# Designing a minibinder against a bacterial ABM domain-containing protein

Target sequence: MITRVFRIQVHKEYVNEFEHDYKNISVPLVKSQRGLLSVETGKTLSEGIDEYIMISRWQDIDMLKAFVGESWQKALIPSGMEKYVQQCWVEHYETEQA

Starting binder sequence: STALRDAGLSPEAIRSFADLSRRVLAAGDPARMRREFKAFFERNPDFRNFLSPSIREALYNSPQFVAAMLTMAENVLAQ

Here is the predicted structure of the unmutated complex.
Amino acid sequence: MITRVFRIQVHKEYVNEFEHDYKNISVPLVKSQRGLLSVETGKTLSEGIDEYIMISRWQDIDMLKAFVGESWQKALIPSGMEKYVQQCWVEHYETEQA
Amino acid sequence: STALRDAGLSPEAIRSFADLSRRVLAAGDPARMRREFKAFFERNPDFRNFLSPSIREALYNSPQFVAAMLTMAENVLAQ
Repeated sequence: MITRVFRIQVHKEYVNEFEHDYKNISVPLVKSQRGLLSVETGKTLSEGIDEYIMISRWQDIDMLKAFVGESWQKALIPSGMEKYVQQCWVEHYETEQA
Repeated sequence: STALRDAGLSPEAIRSFADLSRRVLAAGDPARMRREFKAFFERNPDFRNFLSPSIREALYNSPQFVAAMLTMAENVLAQ
């Protein structure tokens, strides 16, 4: 099982637009992908920052690569959505059910 | 997800979006992809208004994003 941990800090002026896109497009889009086992999202509990996570779990690395493409080890920010991003990270783990 | 249906988008508009997405992906022509999606949003203002400017721009520029959106639309139509 492959776990992808995506983390993004969003510019304050774009938080409302980002949250709409995240909930209504990004999450359903990931949920629709072949080989996805689960997805969950979160918002930081810290004040003074607008940070969000997406944790997705994939059957194998090939299913993940089919979704994110050859540059899977980097955060994918589509053109037009770059304006949201103050900073972002992505990490990948081989994981198993505890 | 039911997000497209919850927004009140008709099955016909969702099907038209899926058909367009298949055509532009098969053509592999970036300039055509931008023109076709802009024309689609002119014909489908409810669809345009549901999608943020950022999502629309992603559709104009990213075949990978178009393919992912197509998969989502197909899943909605299959329900």

All structures and binding effects here are computed, and however plausible, none has been measured.

1. Should the binder mutations Phe50Val and Ser52Arg be prioritized? Phe50, in helix 4, rests on target His20, Asn24 and Ile25, with its backbone hydrogen-bonded to His20. Loop residue Ser52 touches target Glu17 and hydrogen-bonds to Asp21. No, predicted binding falls sharply, and the starting design remains the running best. The variant finds no reliable placement. Valine may be too short to replace the ring, or arginine too bulky despite its acidic neighbours.

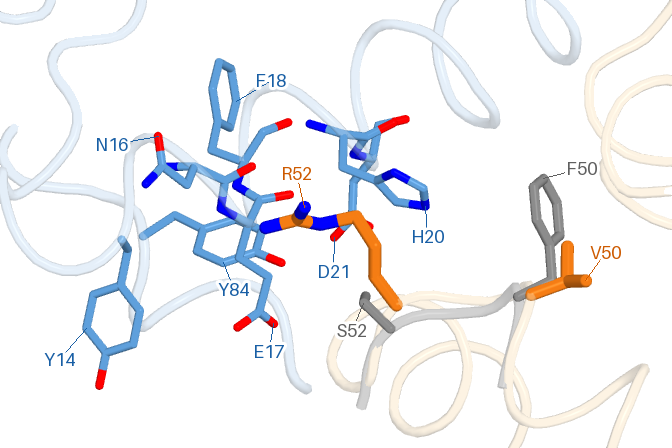
Phe50Val and Ser52Arg laid onto the starting pose near target Glu17, His20 and Asp21, with old side chains gray, new ones orange and target residues blue. These views use one predicted model apiece and draw its polar contacts as dashes; a bond that most other predictions lack is treated as absent in the text.

2. Is the Ser1Val, Ser54Gly variant a stronger or weaker binder than the running best? Terminal Ser1 grazes target Pro28. Ser54, in helix 5, hydrogen-bonds to target Glu17, Lys83, Tyr84 and the Gly80 backbone, and packs against Met81 and Tyr84. Weaker, by prediction, so it is dropped. Val1 remains peripheral, while Gly54 only brushes target Ser79, Gly80 and Met81. Glycine probably sacrifices packing and loosens the helix.

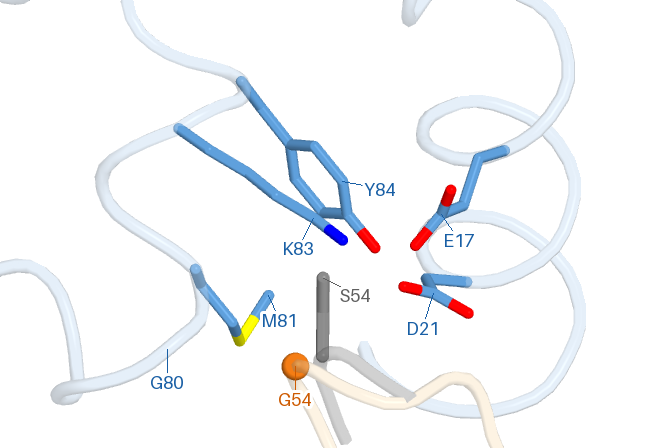
Ser54Gly with target Glu17, Met81, Lys83 and Tyr84.

3. Would Phe50Tyr with Ser62Asp disrupt binding? Phe50 lies against target His20, Asn24 and Ile25, whereas loop residue Ser62 has no lasting contact. No, predicted binding improves, and both mutations are kept. Tyr50 packs on target Asn24 and hydrogen-bonds to its backbone, while Asp62 bonds to the target's Ser79 backbone. Binder Phe65 also gains packing on target Pro78. Either new polar link could help secure the binder.

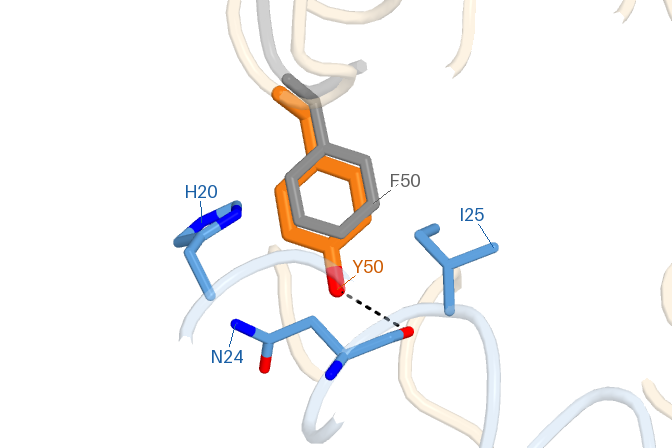
Phe50Tyr with target His20, Asn24 and Ile25.

4. Does Asp62Ile deserve priority? Asp62 hydrogen-bonds to the backbone of target Ser79. No, computed binding falls, and aspartate stays. Ile62 packs against target Pro78 and Ser79, but its side chain cannot hydrogen-bond. Binder Phe65 shifts from target Pro78 to Met81, and binder Gln64 loses its bond to target Val68. This lone mutation suggests that the target loop prefers a polar partner here.

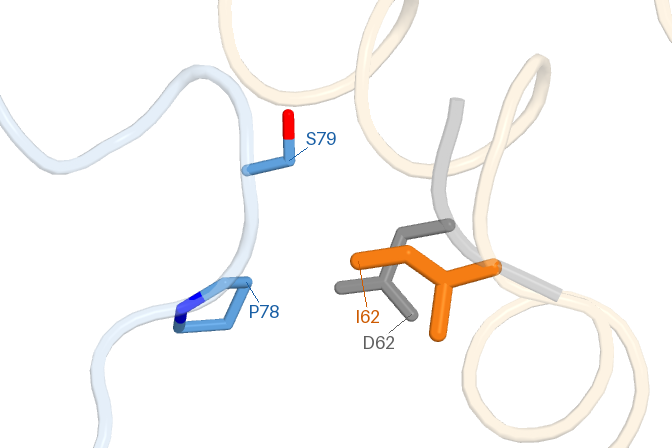
Asp62Ile with target Pro78 and Ser79.

5. Is the Ile55Met, Asp62Thr variant stronger or weaker than the running best? Ile55, in helix 5, sits against target Asp21, Ile25 and Met81, and Asp62 holds the target's Ser79 backbone. It is predicted to be much weaker and is set aside. Met55 keeps the same partners, but Thr62 only packs on target Pro78, and binder Met69 loses target Ile25. The missing aspartate bond is again a suspect, though flexible methionine may also fit less snugly.

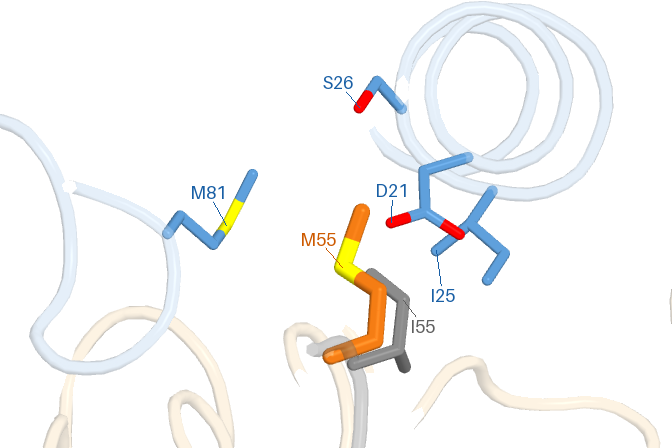
Ile55Met with target Asp21, Ile25 and Met81.

6. Would Asn61Asp with Ala68His disrupt binding? Asn61, in helix 5, skims target Ser79, and Ala68, in helix 6, touches target Leu29. No, the pair enhances modelled binding and joins the running best. Asp61 stays marginal. His68 retains target Leu29, packs against Phe67 and hydrogen-bonds to the Phe67 backbone. A ring offering both surface and polarity seems well suited here, although histidine is not tested alone.

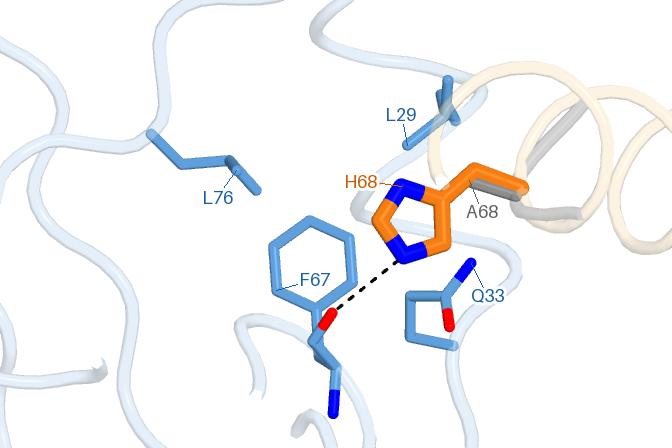
Ala68His with target Leu29, Gln33, Phe67 and Leu76.

7. Should Pro53Ser with Gln64Glu be prioritized? Pro53, in helix 5, just reaches target Glu17, while Gln64, in helix 6, hydrogen-bonds to the backbone of target Phe67 and Val68. No, binding is expected to fall, so neither is kept. Ser53 remains peripheral, and Glu64 only grazes target Phe67, Val68 and Leu76. A negative charge may sit poorly near backbone carbonyls, or the helix may miss proline's rigidity.

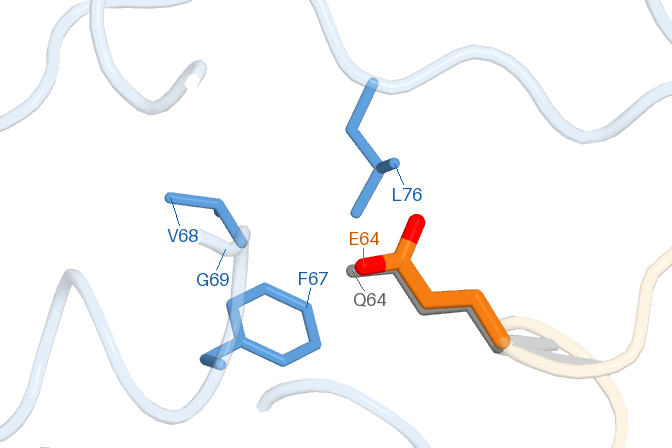
Gln64Glu with target Phe67, Val68 and Leu76.

8. Is the Phe65Tyr, His68Ile variant stronger or weaker than the running best? In helix 6, Phe65 packs on target Leu29 and Pro78, while His68 touches target Leu29 and Phe67 and bonds to the latter's backbone. Far weaker, the prediction says, and it is discarded. No convincing bound arrangement emerges. Tyrosine may push a hydroxyl into a nonpolar patch, and isoleucine lacks histidine's ring and polar nitrogens.

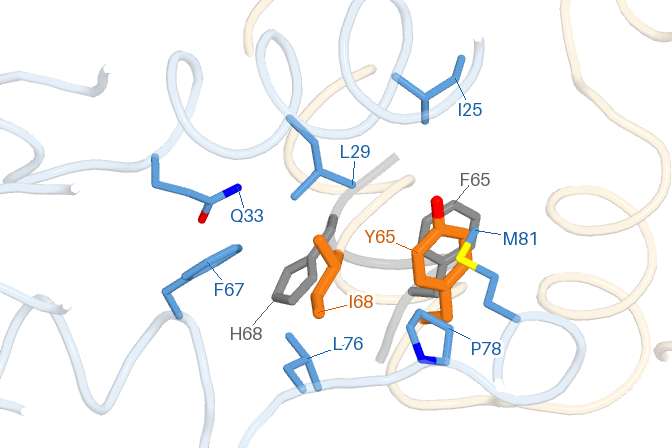
Phe65Tyr and His68Ile with target Leu29, Phe67 and Pro78.

9. Would Glu57Ile with Ala58Phe disrupt binding? In helix 5, Glu57 brushes target Ser79 and Gly80, and Ala58 shares a backbone-to-backbone hydrogen bond with target Ser79. Yes, predicted binding is severely disrupted, and the running best stands. The complex cannot be modelled with confidence. Where backbones approach so closely, a phenyl ring probably lacks room, though Ile57 may contribute.

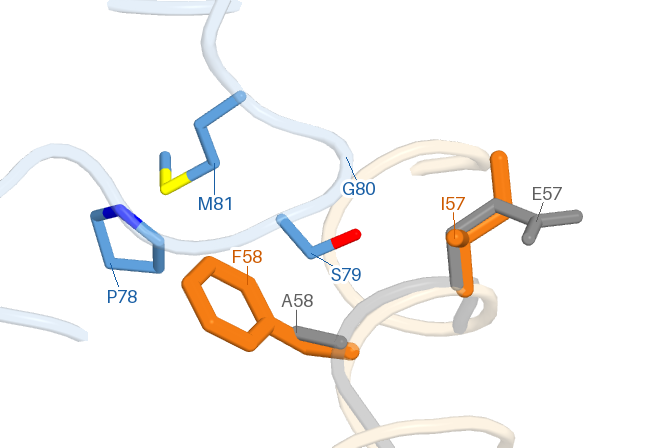
Glu57Ile and Ala58Phe with target Pro78, Ser79, Gly80 and Met81.

10. Is Val76Asp worth prioritizing? Val76, late in helix 6, has no persistent contact with the target. Yes, predicted binding rises, and the mutation is carried forward. Asp76 makes no steady contact either. Elsewhere, binder Tyr50 regains its bond to the target's Asn24 backbone, binder Tyr50 and Leu51 pack on target Ile25, and binder Ser54 releases target Gly80. The effect seems indirect, and the contacts do not reveal its cause.

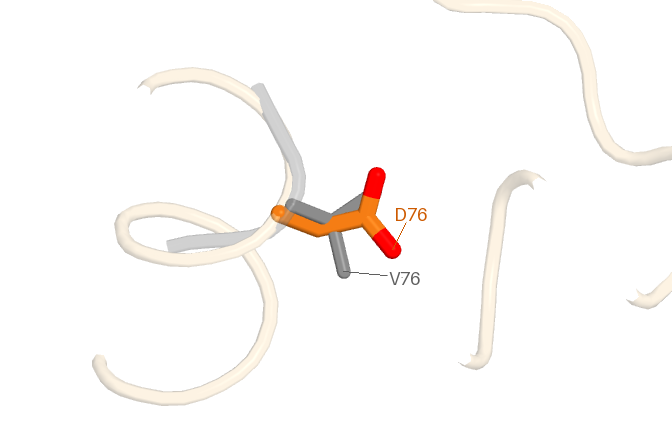
Val76Asp, with no target residue close enough to draw.

11. Is the Ser52Val, Met72Leu variant stronger or weaker than the running best? Ser52 touches target Glu17 and hydrogen-bonds to Asp21. Met72, in helix 6, spans target Pro28 and Leu29. Its computed binding is much weaker, so both original residues stay. Val52 packs on target Glu17 and His20 without bonding to Asp21, and Leu72 reaches only target Pro28. The lost hydroxyl, the shorter reach or both could be responsible.

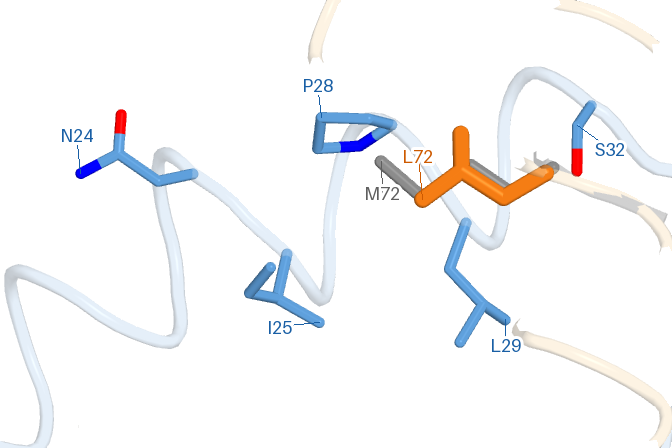
Met72Leu with target Pro28, Leu29 and Ser32.

12. Would Ser54Ala with Asp61Glu disrupt binding? Ser54 hydrogen-bonds to target Glu17, Lys83 and Tyr84, while Asp61 grazes target Ser79. No, predicted binding looks undisturbed, and the running best is retained. Ala54 gives up those bonds but packs on target Met81 and Tyr84, and Glu61 remains marginal. Set beside the glycine of round 2, this suggests that a small, helix-compatible side chain matters more than the hydroxyl.

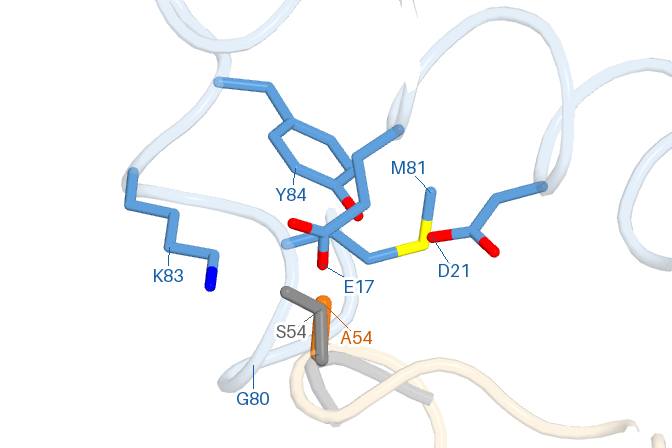
Ser54Ala with target Glu17, Met81, Lys83 and Tyr84.

13. Should Tyr50Phe with Gln64Asn be prioritized? Tyr50 bonds to the target's Asn24 backbone and packs on Ile25, while Gln64 bonds to the target's Val68 backbone. There is no particular reason to, since modelled binding is about unchanged, and neither is adopted. Phe50 packs on target Asn24 and Ile25, and Asn64 just brushes target Leu76. Both hydrogen bonds appear dispensable, which hints that Asp62 drives the gain in round 3.

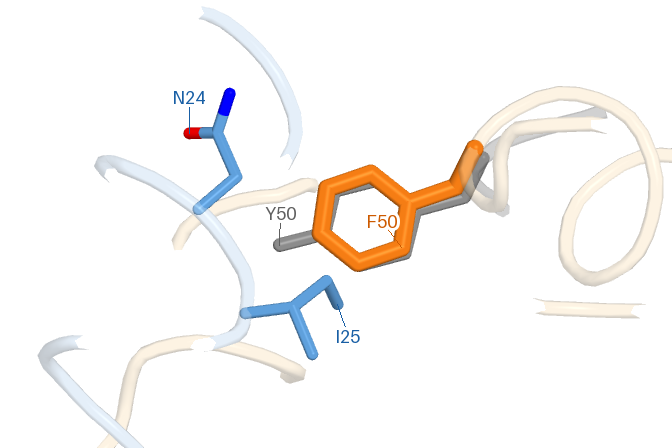
Tyr50Phe with target Asn24 and Ile25.

14. Is the Asp62Tyr, Thr71Ser variant stronger or weaker than the running best? Asp62 touches target Ser79 and bonds to its backbone, while Thr71, in helix 6, rests on target Ser32. It is predicted to be far weaker and is left behind. Tyr62 packs on target Pro78, which binder Phe65 loses, and Ser71 only skims target Ser32 and Gln33. Losing aspartate again looks costly, though threonine's methyl group may also matter.

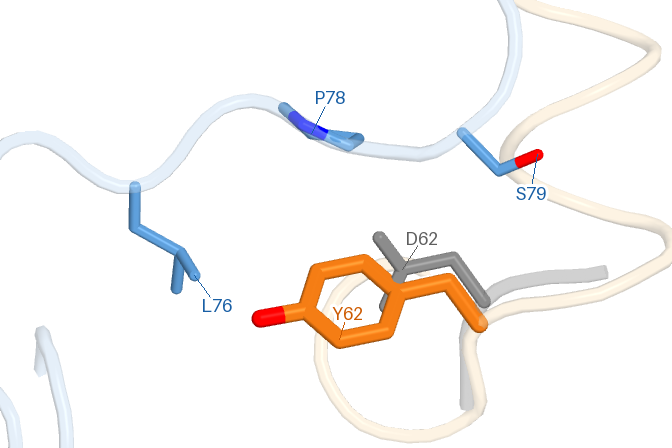
Asp62Tyr with target Leu76, Pro78 and Ser79.

15. Would Glu57Pro with Gln64Asn disrupt binding? Glu57 lightly touches target Ser79 and Gly80, and Gln64 bonds to the target's Val68 backbone. Yes, computed binding drops steeply, and the pair is rejected. Neither new residue keeps steady contact. Binder Ala58 loses its bond to target Ser79, and binder Ser54 its bond to target Tyr84. Since Asn64 is tolerated in round 13, proline distorting helix 5 is the likelier cause.

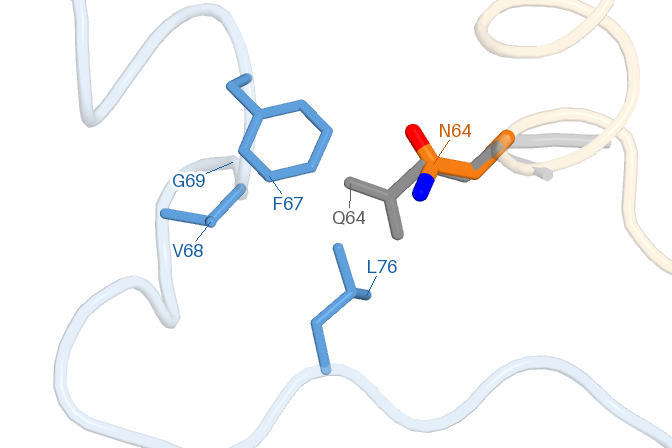
Gln64Asn with target Phe67, Val68 and Leu76.

16. Does Phe47Met merit priority? Phe47, in helix 4, makes no sustained target contact. Not particularly, as predicted binding is about level, so phenylalanine stays. Met47 also sits off the interface, where one hydrophobic residue can apparently replace another. The backbone bond between binder Ala58 and target Ser79 disappears, suggesting that it is not essential in itself.

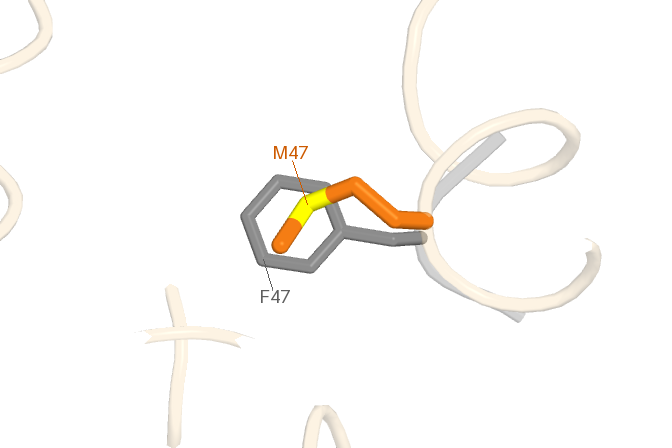
Phe47Met, with no target residue near enough to draw.

17. Is the Ala3Glu, Ala58Val variant stronger or weaker than the running best? Ala3, in helix 1, touches target Pro28, and Ala58 bonds backbone to backbone with target Ser79. Much weaker, by prediction, so it is not kept. Glu3 still touches target Pro28. Val58 packs on target Pro78, Gly80 and Met81, but the binder's Ala58 and Asp62 bonds to target Ser79 vanish, as does the Gln64 bond to target Val68. Extra bulk probably pushes the target loop away, although Glu3 may share the blame.

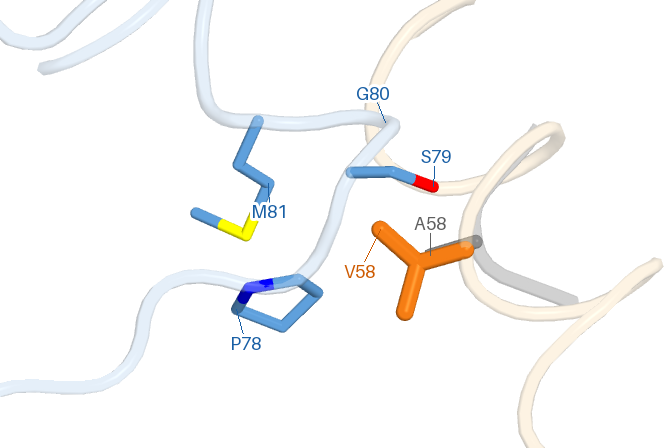
Ala58Val with target Pro78, Ser79, Gly80 and Met81.

The best design overall comes from round 10 and carries Phe50Tyr, Asn61Asp, Ser62Asp, Ala68His and Val76Asp. It has a confidently modelled interface and is predicted to bind far better than the starting design.

Final binder sequence: STALRDAGLSPEAIRSFADLSRRVLAAGDPARMRREFKAFFERNPDFRNYLSPSIREALYDDPQFVAHMLTMAENDLAQ

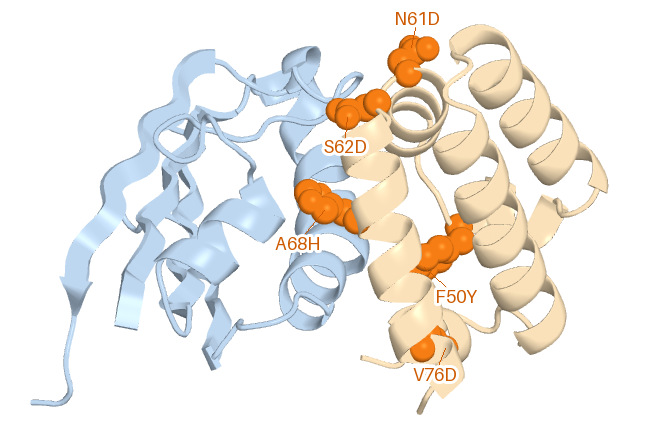
The whole final complex, with the target pale blue, the binder pale orange and side chains that differ from the start as orange spheres.

Against this target, the predictions favor nonpolar packing bordered by well-placed polar groups. Binder Leu51, Ile55, Phe65, Met69 and Met72 together cover target Ile25, Pro28, Leu29, Pro78 and Met81. Binder position 50 suits either aromatic ring tried, and His68 supplies both packing and a hydrogen bond at target Phe67. Binder Asp62, facing the target's Ser79 backbone, is the best-supported polar choice, since every replacement tried for it accompanies weaker predicted binding. Asp76 helps from outside the interface.

The predictions also favor small residues on the binder: serine at 52 beside target Asp21, serine or alanine at 54, and alanine at 58. They argue against bulk at 58, glycine at 54, proline at 57, and nonpolar replacements at 52, 62 or 68, and more tentatively against glutamate at 64 or tyrosine at 65. Except for Asp62Ile, these warnings rest on paired mutations, so the blame assigned to any one position is an inference.